# Design review of a minibinder against an Opitutae DUF5069 protein

The starting design was a 94-residue helical minibinder that rested its second and third helices against the target, a DUF5069 domain-containing protein from Opitutae.

Starting design: GRRNHSEEERRRIEEIVERLLDRAEEFARKYGQSYVAQIVEHIRENYDDLSDEEIDRLLIIILRLVIQQGEEERELAEEIRSLIREYRRVALGE

Target: MNNYNYQKGLKIVWEKAVGLYREGKRNSSSFFNISEREFLKSIGASAQEIYDFAEDYVGGEEPDFTTFALIQSIRRQYFLEEQKAVVSKRKVVTNDLPPKEAEVEGIEWLPRIIPKALAKLRGEMPDDLMYCCGGDRRFFKQHDIHPAEFLQLAWKHENNESAVVSWVSRQSKSANQTVPS

Computed backbone of the complex, before any changes:
């Protein structure tokens, strides 16, 4: 699928999920028709993922469509390039993640969000876990990192966690020197 | 939301953004930077739905990625920084 069709399809499914969630619909498996479900499959996404982003957006206006779209574009690219459009049969177990208070080099949350980013990248998120959840968003805001930027970082250093840690450490220091947002 | 801009201001903002996105796209092709390419495409496809502040945020991410490429792209980083400052003056009133 070319990028034009991807962006239009993604906006359609996102807007539908937001609208259905606002109407009180809570069964993600019934949100999408056959064509929409085929689209999601073609980009390595699940109805539950779209539902989770819509739920958070309706509840707190975050993450917005831009953030959602960029996250999904990185996942789609990994799915097509690394996984050759074959969905992983593995799922991460939520209780196996590092605890929320875990830290590395003094950076709280970082041990937890790295395996979450890898799970999102690989399409291995269990239904009860969301990349870019409220805790993840607090981490990203604290360190001036965009959620899709972090996903790309996790991909670049997929087999080198220490490089991710080093990057975040440098990013935290230089956040005061970037053009303000 | 978009600020209420005069027709002349809107045209100037579009000119600044187009120039910056063209340069970012060239950078993305040169280094195989797919994330920069996705940002460029997102802004182009969703321009009318993006707030001035959302555009600013995305342009800053592009700048950070160009800076991360290293010293060989120092001139490009300086050019993009200058375009962001001009964008902020016209679009955000800074």
């Amino acid at each position: 699928m070319n990028n034009y069709n991807y962006q239009k399809g993604l906006k359609i499914v996102w807007e539908k999920a937001v609208g259905l969630y606002r109407e009180g619909k809570r069964n993600s498996s019934s949100f999408f028709n056959i064509s929409e479900r085929e689209f999601l499959k073609s980009i390595g996404a699940s109805a539950q993922e779209i539902y989770d982003f819509a739920e958070d957006y309706v509840g707190g206006e975050e993450p917005d469509f831009t953030t959602f779209a960029l996250i999904q574009s990185i996942r789609r690219q990994y799915f097509l390039e690394e996984q050759k459009a074959v969905v992983s049969k593995r799922k991460v177990v939520t209780n196996d993640l590092p605890p929320k208070e875990a830290e590395v080099e003094g950076i709280e949350w970082l041990p937890r969000i790295i395996p979450k980013a890898l799970a999102k990248l690989r399409g291995e998120m269990p239904d009860d876990l969301m990349y870019c959840c409220g805790g993840d968003r607090r981490f990203f805001k604290q360190h001036d990192i965009h959620p899709a930027e972090f996903l790309q970082l996790a991909w670049k250093h997929e087999n080198n966690e220490s490089a991710v840690v080093s990057w975040v450490s440098r990013q935290s220091k230089s956040a005061n020197q970037t053009v303000p947002s | 939301g978009r600020r209420n801009h005069s027709e002349e201001e809107r045209r100037r903002i579009e000119e600044i953004v187009e120039r910056l996105l063209d340069r970012a796209e060239e950078f993305a092709r040169k280094y195989g930077q797919s994330y920069v390419a996705q940002i460029v495409e997102h802004i182009r496809e969703n321009y009318d739905d993006l707030s001035d502040e959302e555009i600013d945020r995305l342009l800053i991410i592009i700048l950070r990625l160009v800076i991360q490429q290293g010293e060989e792209e120092r001139e490009l980083a300086e050019e993009i920084r200058s375009l962001i400052r001009e964008y902020r003056r016209v679009a955000l009133g800074e």

On binder helix 2, S34 hydrogen-bonded to target Q77, Y35 lay among target I74, A148, E149 and Q152, and H42 sat against target F65, T66 and L70. Farther along, binder D49 formed a salt bridge with target K11. From helix 3, I61 touched target H146, while R64 paired with target D144 and E149.

All structures and effects on binding described here were computed, not measured, with each outcome reflecting a model's assessment of the predicted interface.

Step 1. S34N scored about level with the starting design, which remained the incumbent. The binder's serine had hydrogen-bonded to target Q77, whereas asparagine simply leaned against it. Elsewhere, binder Q68 gained a hydrogen bond to target W167. Trading one small polar side chain for another brought no evident advantage.

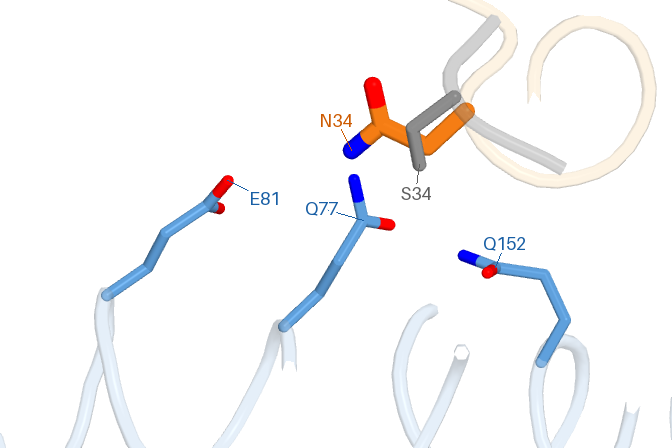
Binder edit S34N near target Q77, E81 and Q152, with the old side chain in gray, the new one in orange and target residues in blue. These views use one predicted model apiece and draw its polar contacts as dashes; the description keeps to bonds found in a majority of the models.

Step 2. Y35L made the design far more likely to bind, by the model, and was carried forward. Leucine kept the tyrosine's packing against target I74, A148 and E149 but gave up its hydrogen bond to the E149 backbone. Packing against target Q152 gave way to a hydrogen bond from the binder's backbone. Binder S34 also bonded to Q152, and binder L63 and R64 reached target V179 and Q171, respectively. This partly nonpolar site probably accommodated leucine more easily than a long ring with a polar tip.

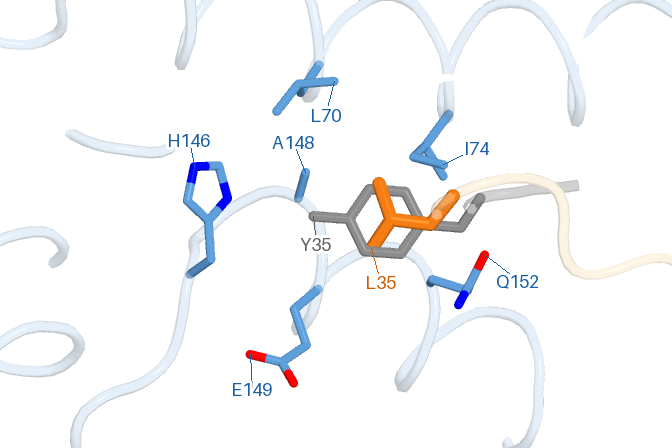
Binder edit Y35L among target I74, A148, E149 and Q152.

Step 3. I39F and E41Y together scored below the incumbent and were dropped. At binder position 39, phenylalanine kept the contact with target L70 and added H146. At 41, tyrosine still touched target Q7 and also met Y4, hydrogen-bonding to its backbone. However, binder S34 and L35 lost their hydrogen bonds to target Q152, and L35 came away from E149. The added bulk may have unseated that end of helix 2, though neither edit was tested alone.

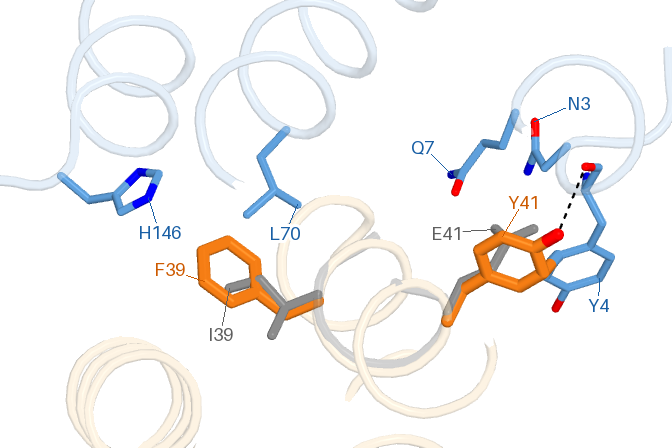
Binder edits I39F and E41Y with target Y4, Q7, L70 and H146.

Step 4. With S34V, the design scored above the incumbent and took its place. Serine had hydrogen-bonded to target Q77 and Q152, while valine packed against I74 and Q77. A plausible reading is that valine extended the nonpolar cover that binder L35 already gave target I74, and that this outweighed two hydrogen bonds that water could also supply.

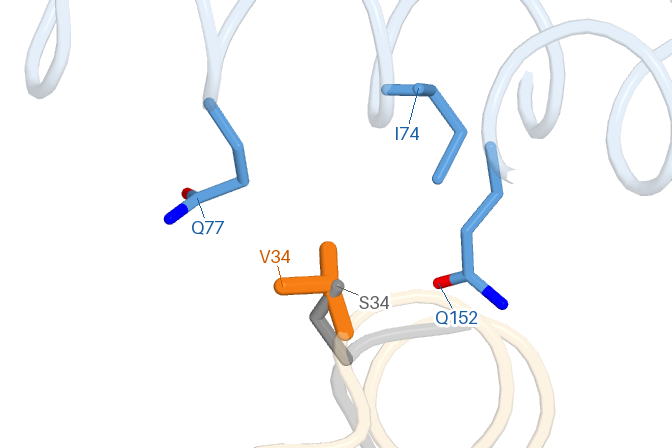
Binder edit S34V beside target I74, Q77 and Q152.

Step 5. Q68E left the design about as likely to bind, by the model, and was not kept. Like glutamine, glutamate lay against target W167. It added a hydrogen bond there but also brought a negative charge close to target E149, so the gain and the repulsion may have offset each other.

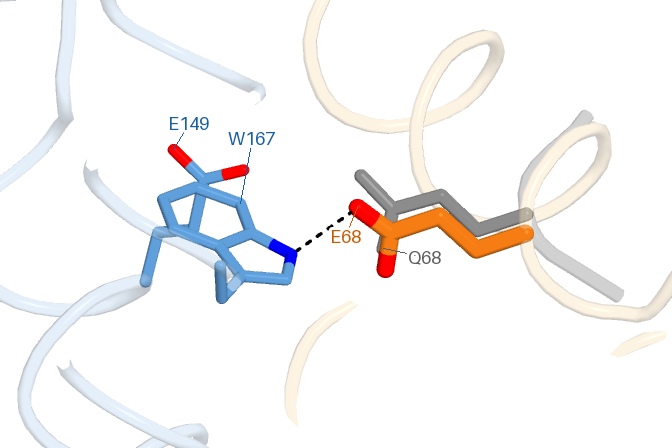
Binder edit Q68E with target E149 and W167.

Step 6. Q38M scored much like the incumbent, which stayed in place. Methionine preserved the glutamine's contact with target S73 and extended to Q77. Meanwhile, binder E41 lost touch with target N3, and binder N46 lost its hydrogen bond to target Q7. Extra nonpolar contact at this point on helix 2 yielded no net benefit.

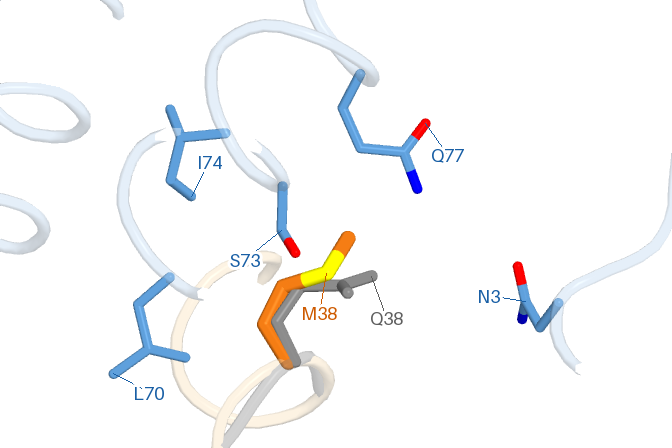
Binder edit Q38M near target S73, I74 and Q77.

Step 7. V34N made binding less likely, by the model, so valine stayed. Asparagine touched target Q77 and hydrogen-bonded to it, but lacked the valine's contact with I74. This agreed with steps 1 and 4, in which asparagine matched serine and valine surpassed it. Covering target I74 appeared to matter more than offering Q77 a polar partner.

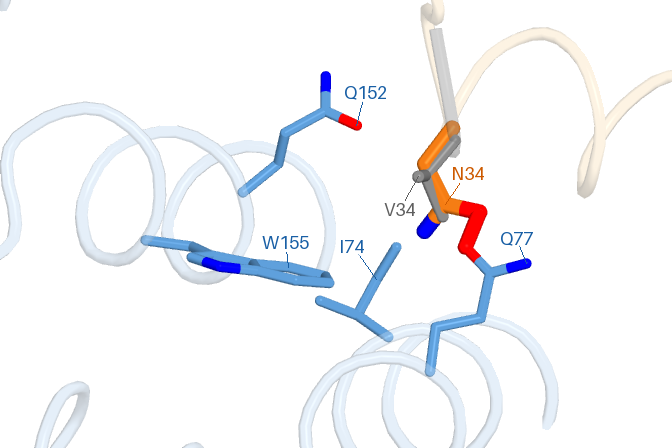
Binder edit V34N with target I74, Q77, Q152 and W155.

Step 8. The pairing of H42N and Q68L scored far below the incumbent and was set aside. Binder H42 had rested against target F65 and T66 and hydrogen-bonded to T66, whereas the smaller asparagine only grazed Q7 and T66. Leucine at 68 merely brushed target K156 and W167, where glutamine had packed against W167. Binder E45 and L58 also lost their contacts with target Q7 and T66, respectively. Removing the histidine ring may have loosened the middle of the interface, but the effects of the two edits could not be separated.

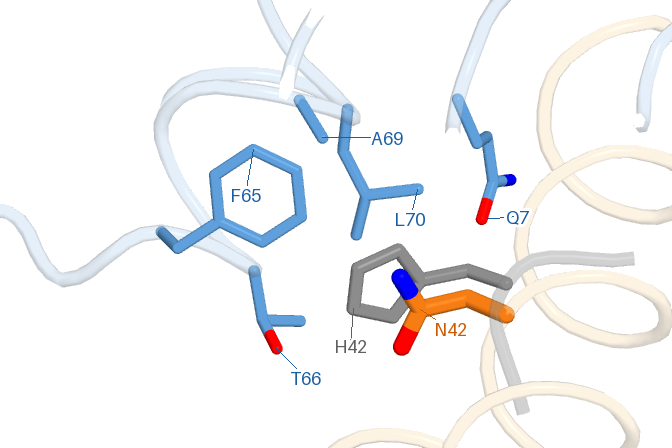
Binder edit H42N facing target Q7, F65 and T66.

Step 9. E45A with I61L produced a design more likely to bind, by the model, and both edits were carried forward. On helix 2, glutamate had touched target Y4 and Q7, and alanine retained only Q7. On helix 3, leucine met target H146 as isoleucine had. Binder Q68 left target W167 and hydrogen-bonded to E149. These contacts did not clearly explain the gain. Both new residues favor helices and might have steadied the binder, but neither could be credited individually.

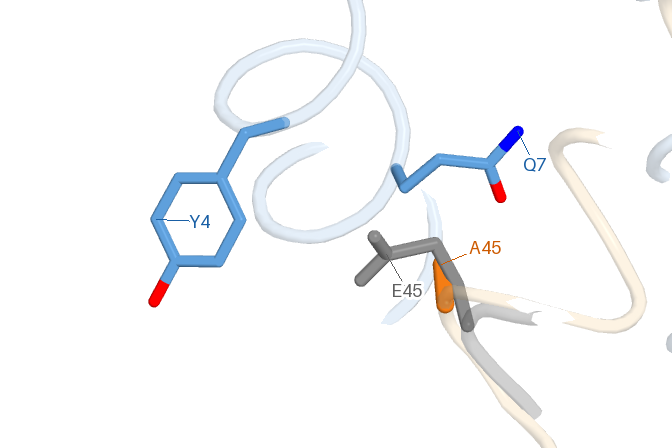
Binder edit E45A next to target Y4 and Q7.

Step 10. R11E and Q68A, made together, scored on a par with the incumbent, and neither was retained. Binder position 11, on helix 1, made no lasting contact with the target as either arginine or glutamate. Alanine at 68 gave up the hydrogen bond to target E149 and found no replacement, which suggested that the bond contributed little.

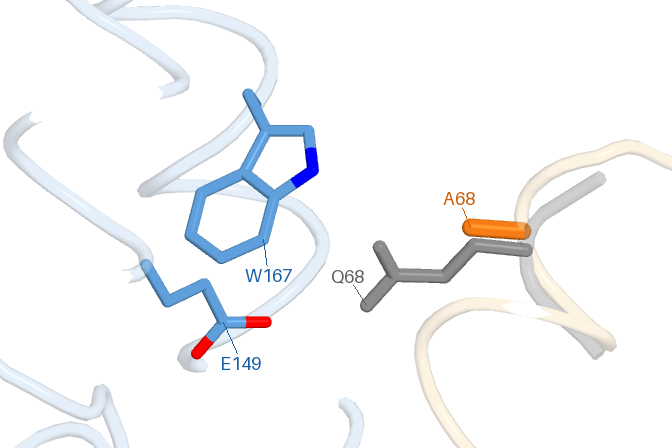
Binder edit Q68A near target E149 and W167.

Step 11. After Q38W and L61D, the design was far less likely to bind, by the model, and the incumbent stood. Binder Q38 had lain against target S73, and L61 against H146. The variant could not be placed reliably on the target, so its contacts were unknown. Tryptophan may have crowded the interface, or aspartate may have put an unfavorable charge near target D144 and E149. Either edit, or both, could have been responsible.

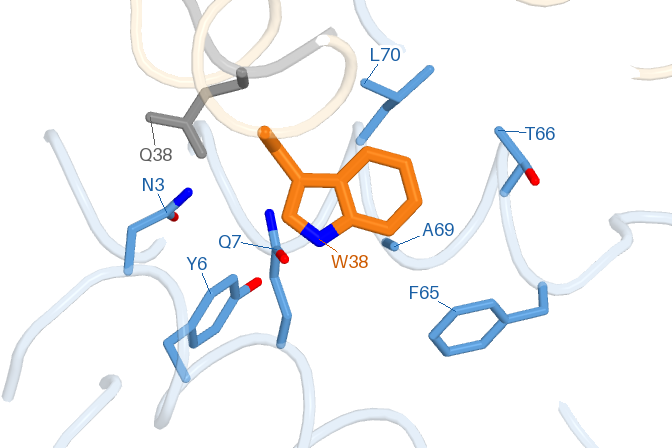
Binder edit Q38W with target residues including N3, Q7, F65, T66 and L70.

Step 12. I39V scored about the same as the incumbent and was not adopted. Valine, one carbon smaller than isoleucine, still reached target L70. Either branched nonpolar side chain seemed sufficient for this contact from helix 2.

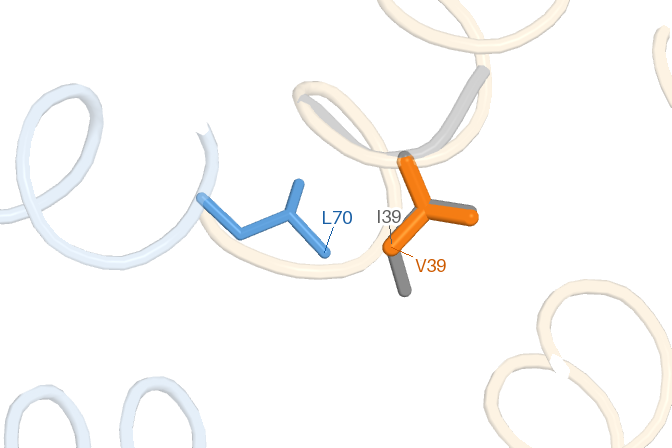
Binder edit I39V beside target L70.

Step 13. Q68A alone made binding neither more nor less likely, by the model, and glutamine remained. The hydrogen bond to target E149 disappeared again, this time with no second edit that could have masked a cost. Together with step 5, this suggested that the interface depended little on glutamine at binder position 68.

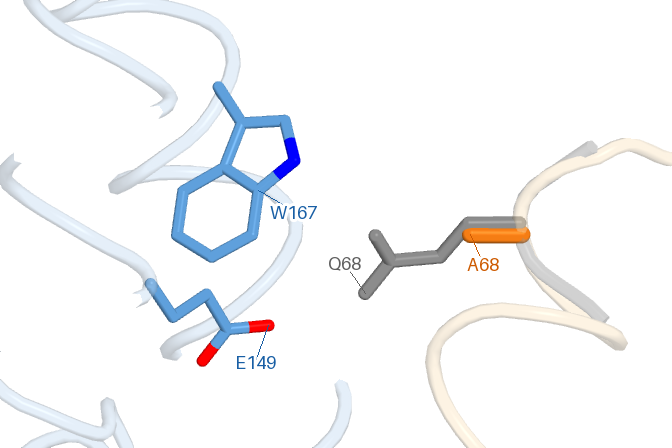
Binder edit Q68A shown with target E149 and W167.

Step 14. The D49E variant scored roughly even with the incumbent and did not replace it. Both acidic side chains formed a salt bridge from helix 2 to target K11. The flexible lysine could presumably adjust to the glutamate's extra length.

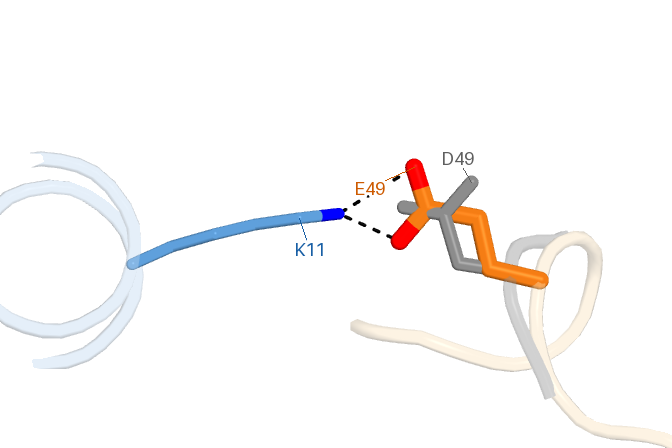
Binder edit D49E opposite target K11.

Step 15. L35V scored below the incumbent, so leucine was kept. Valine preserved the contact with target I74 and the backbone hydrogen bond to Q152, and it also packed against Q152, but it no longer reached A148 or E149. Set beside step 2, this pointed to a preference for size and shape, with valine probably too short and tyrosine too bulky or polar.

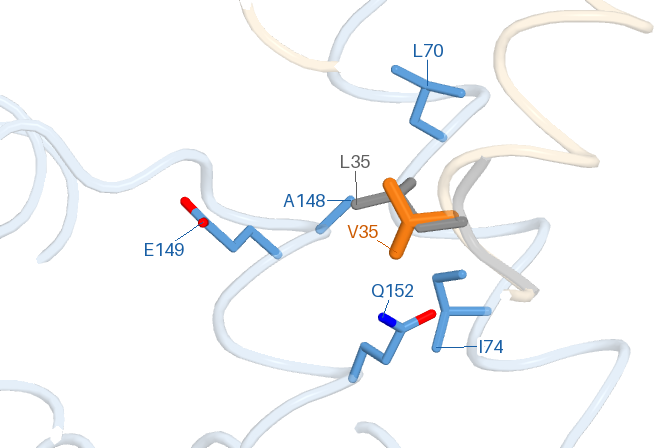
Binder edit L35V among target I74, A148, E149 and Q152.

The best design overall emerged from step 9 and carried S34V, Y35L, E45A and I61L. It scored far above the starting design, and its interface was predicted with confidence.

Final design: GRRNHSEEERRRIEEIVERLLDRAEEFARKYGQVLVAQIVEHIRANYDDLSDEEIDRLLILILRLVIQQGEEERELAEEIRSLIREYRRVALGE

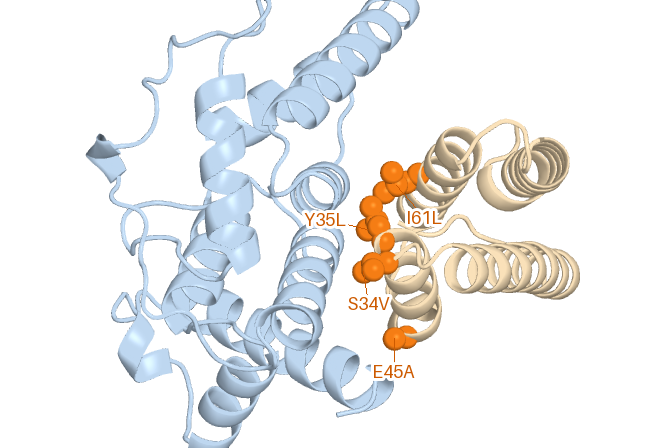
The whole final complex, with the target in pale blue, the binder in pale orange and side chains that differ from the start as orange spheres.

For this target, the predictions most clearly favored two adjacent aliphatic side chains over target I74: valine at binder position 34, and leucine at 35 to reach target A148 and E149. The preferred design also kept histidine at 42 against target F65 and T66, and arginine at 64 against target D144 and E149, although that arginine was never varied. Alanine at 45 and leucine at 61 were favored as a pair. Isoleucine or valine at 39 served against target L70, and either acidic residue at 49 served against target K11. Binder position 38 tolerated methionine, and 68 tolerated glutamate or alanine.

The predictions argued against serine or asparagine at binder position 34, and against tyrosine or valine at 35. They also disfavored three combinations: aromatic rings at 39 and 41, H42N with Q68L, and Q38W with L61D. Across these variants, well-fitted nonpolar packing around target I74 was a better guide to predicted binding than added hydrogen bonds.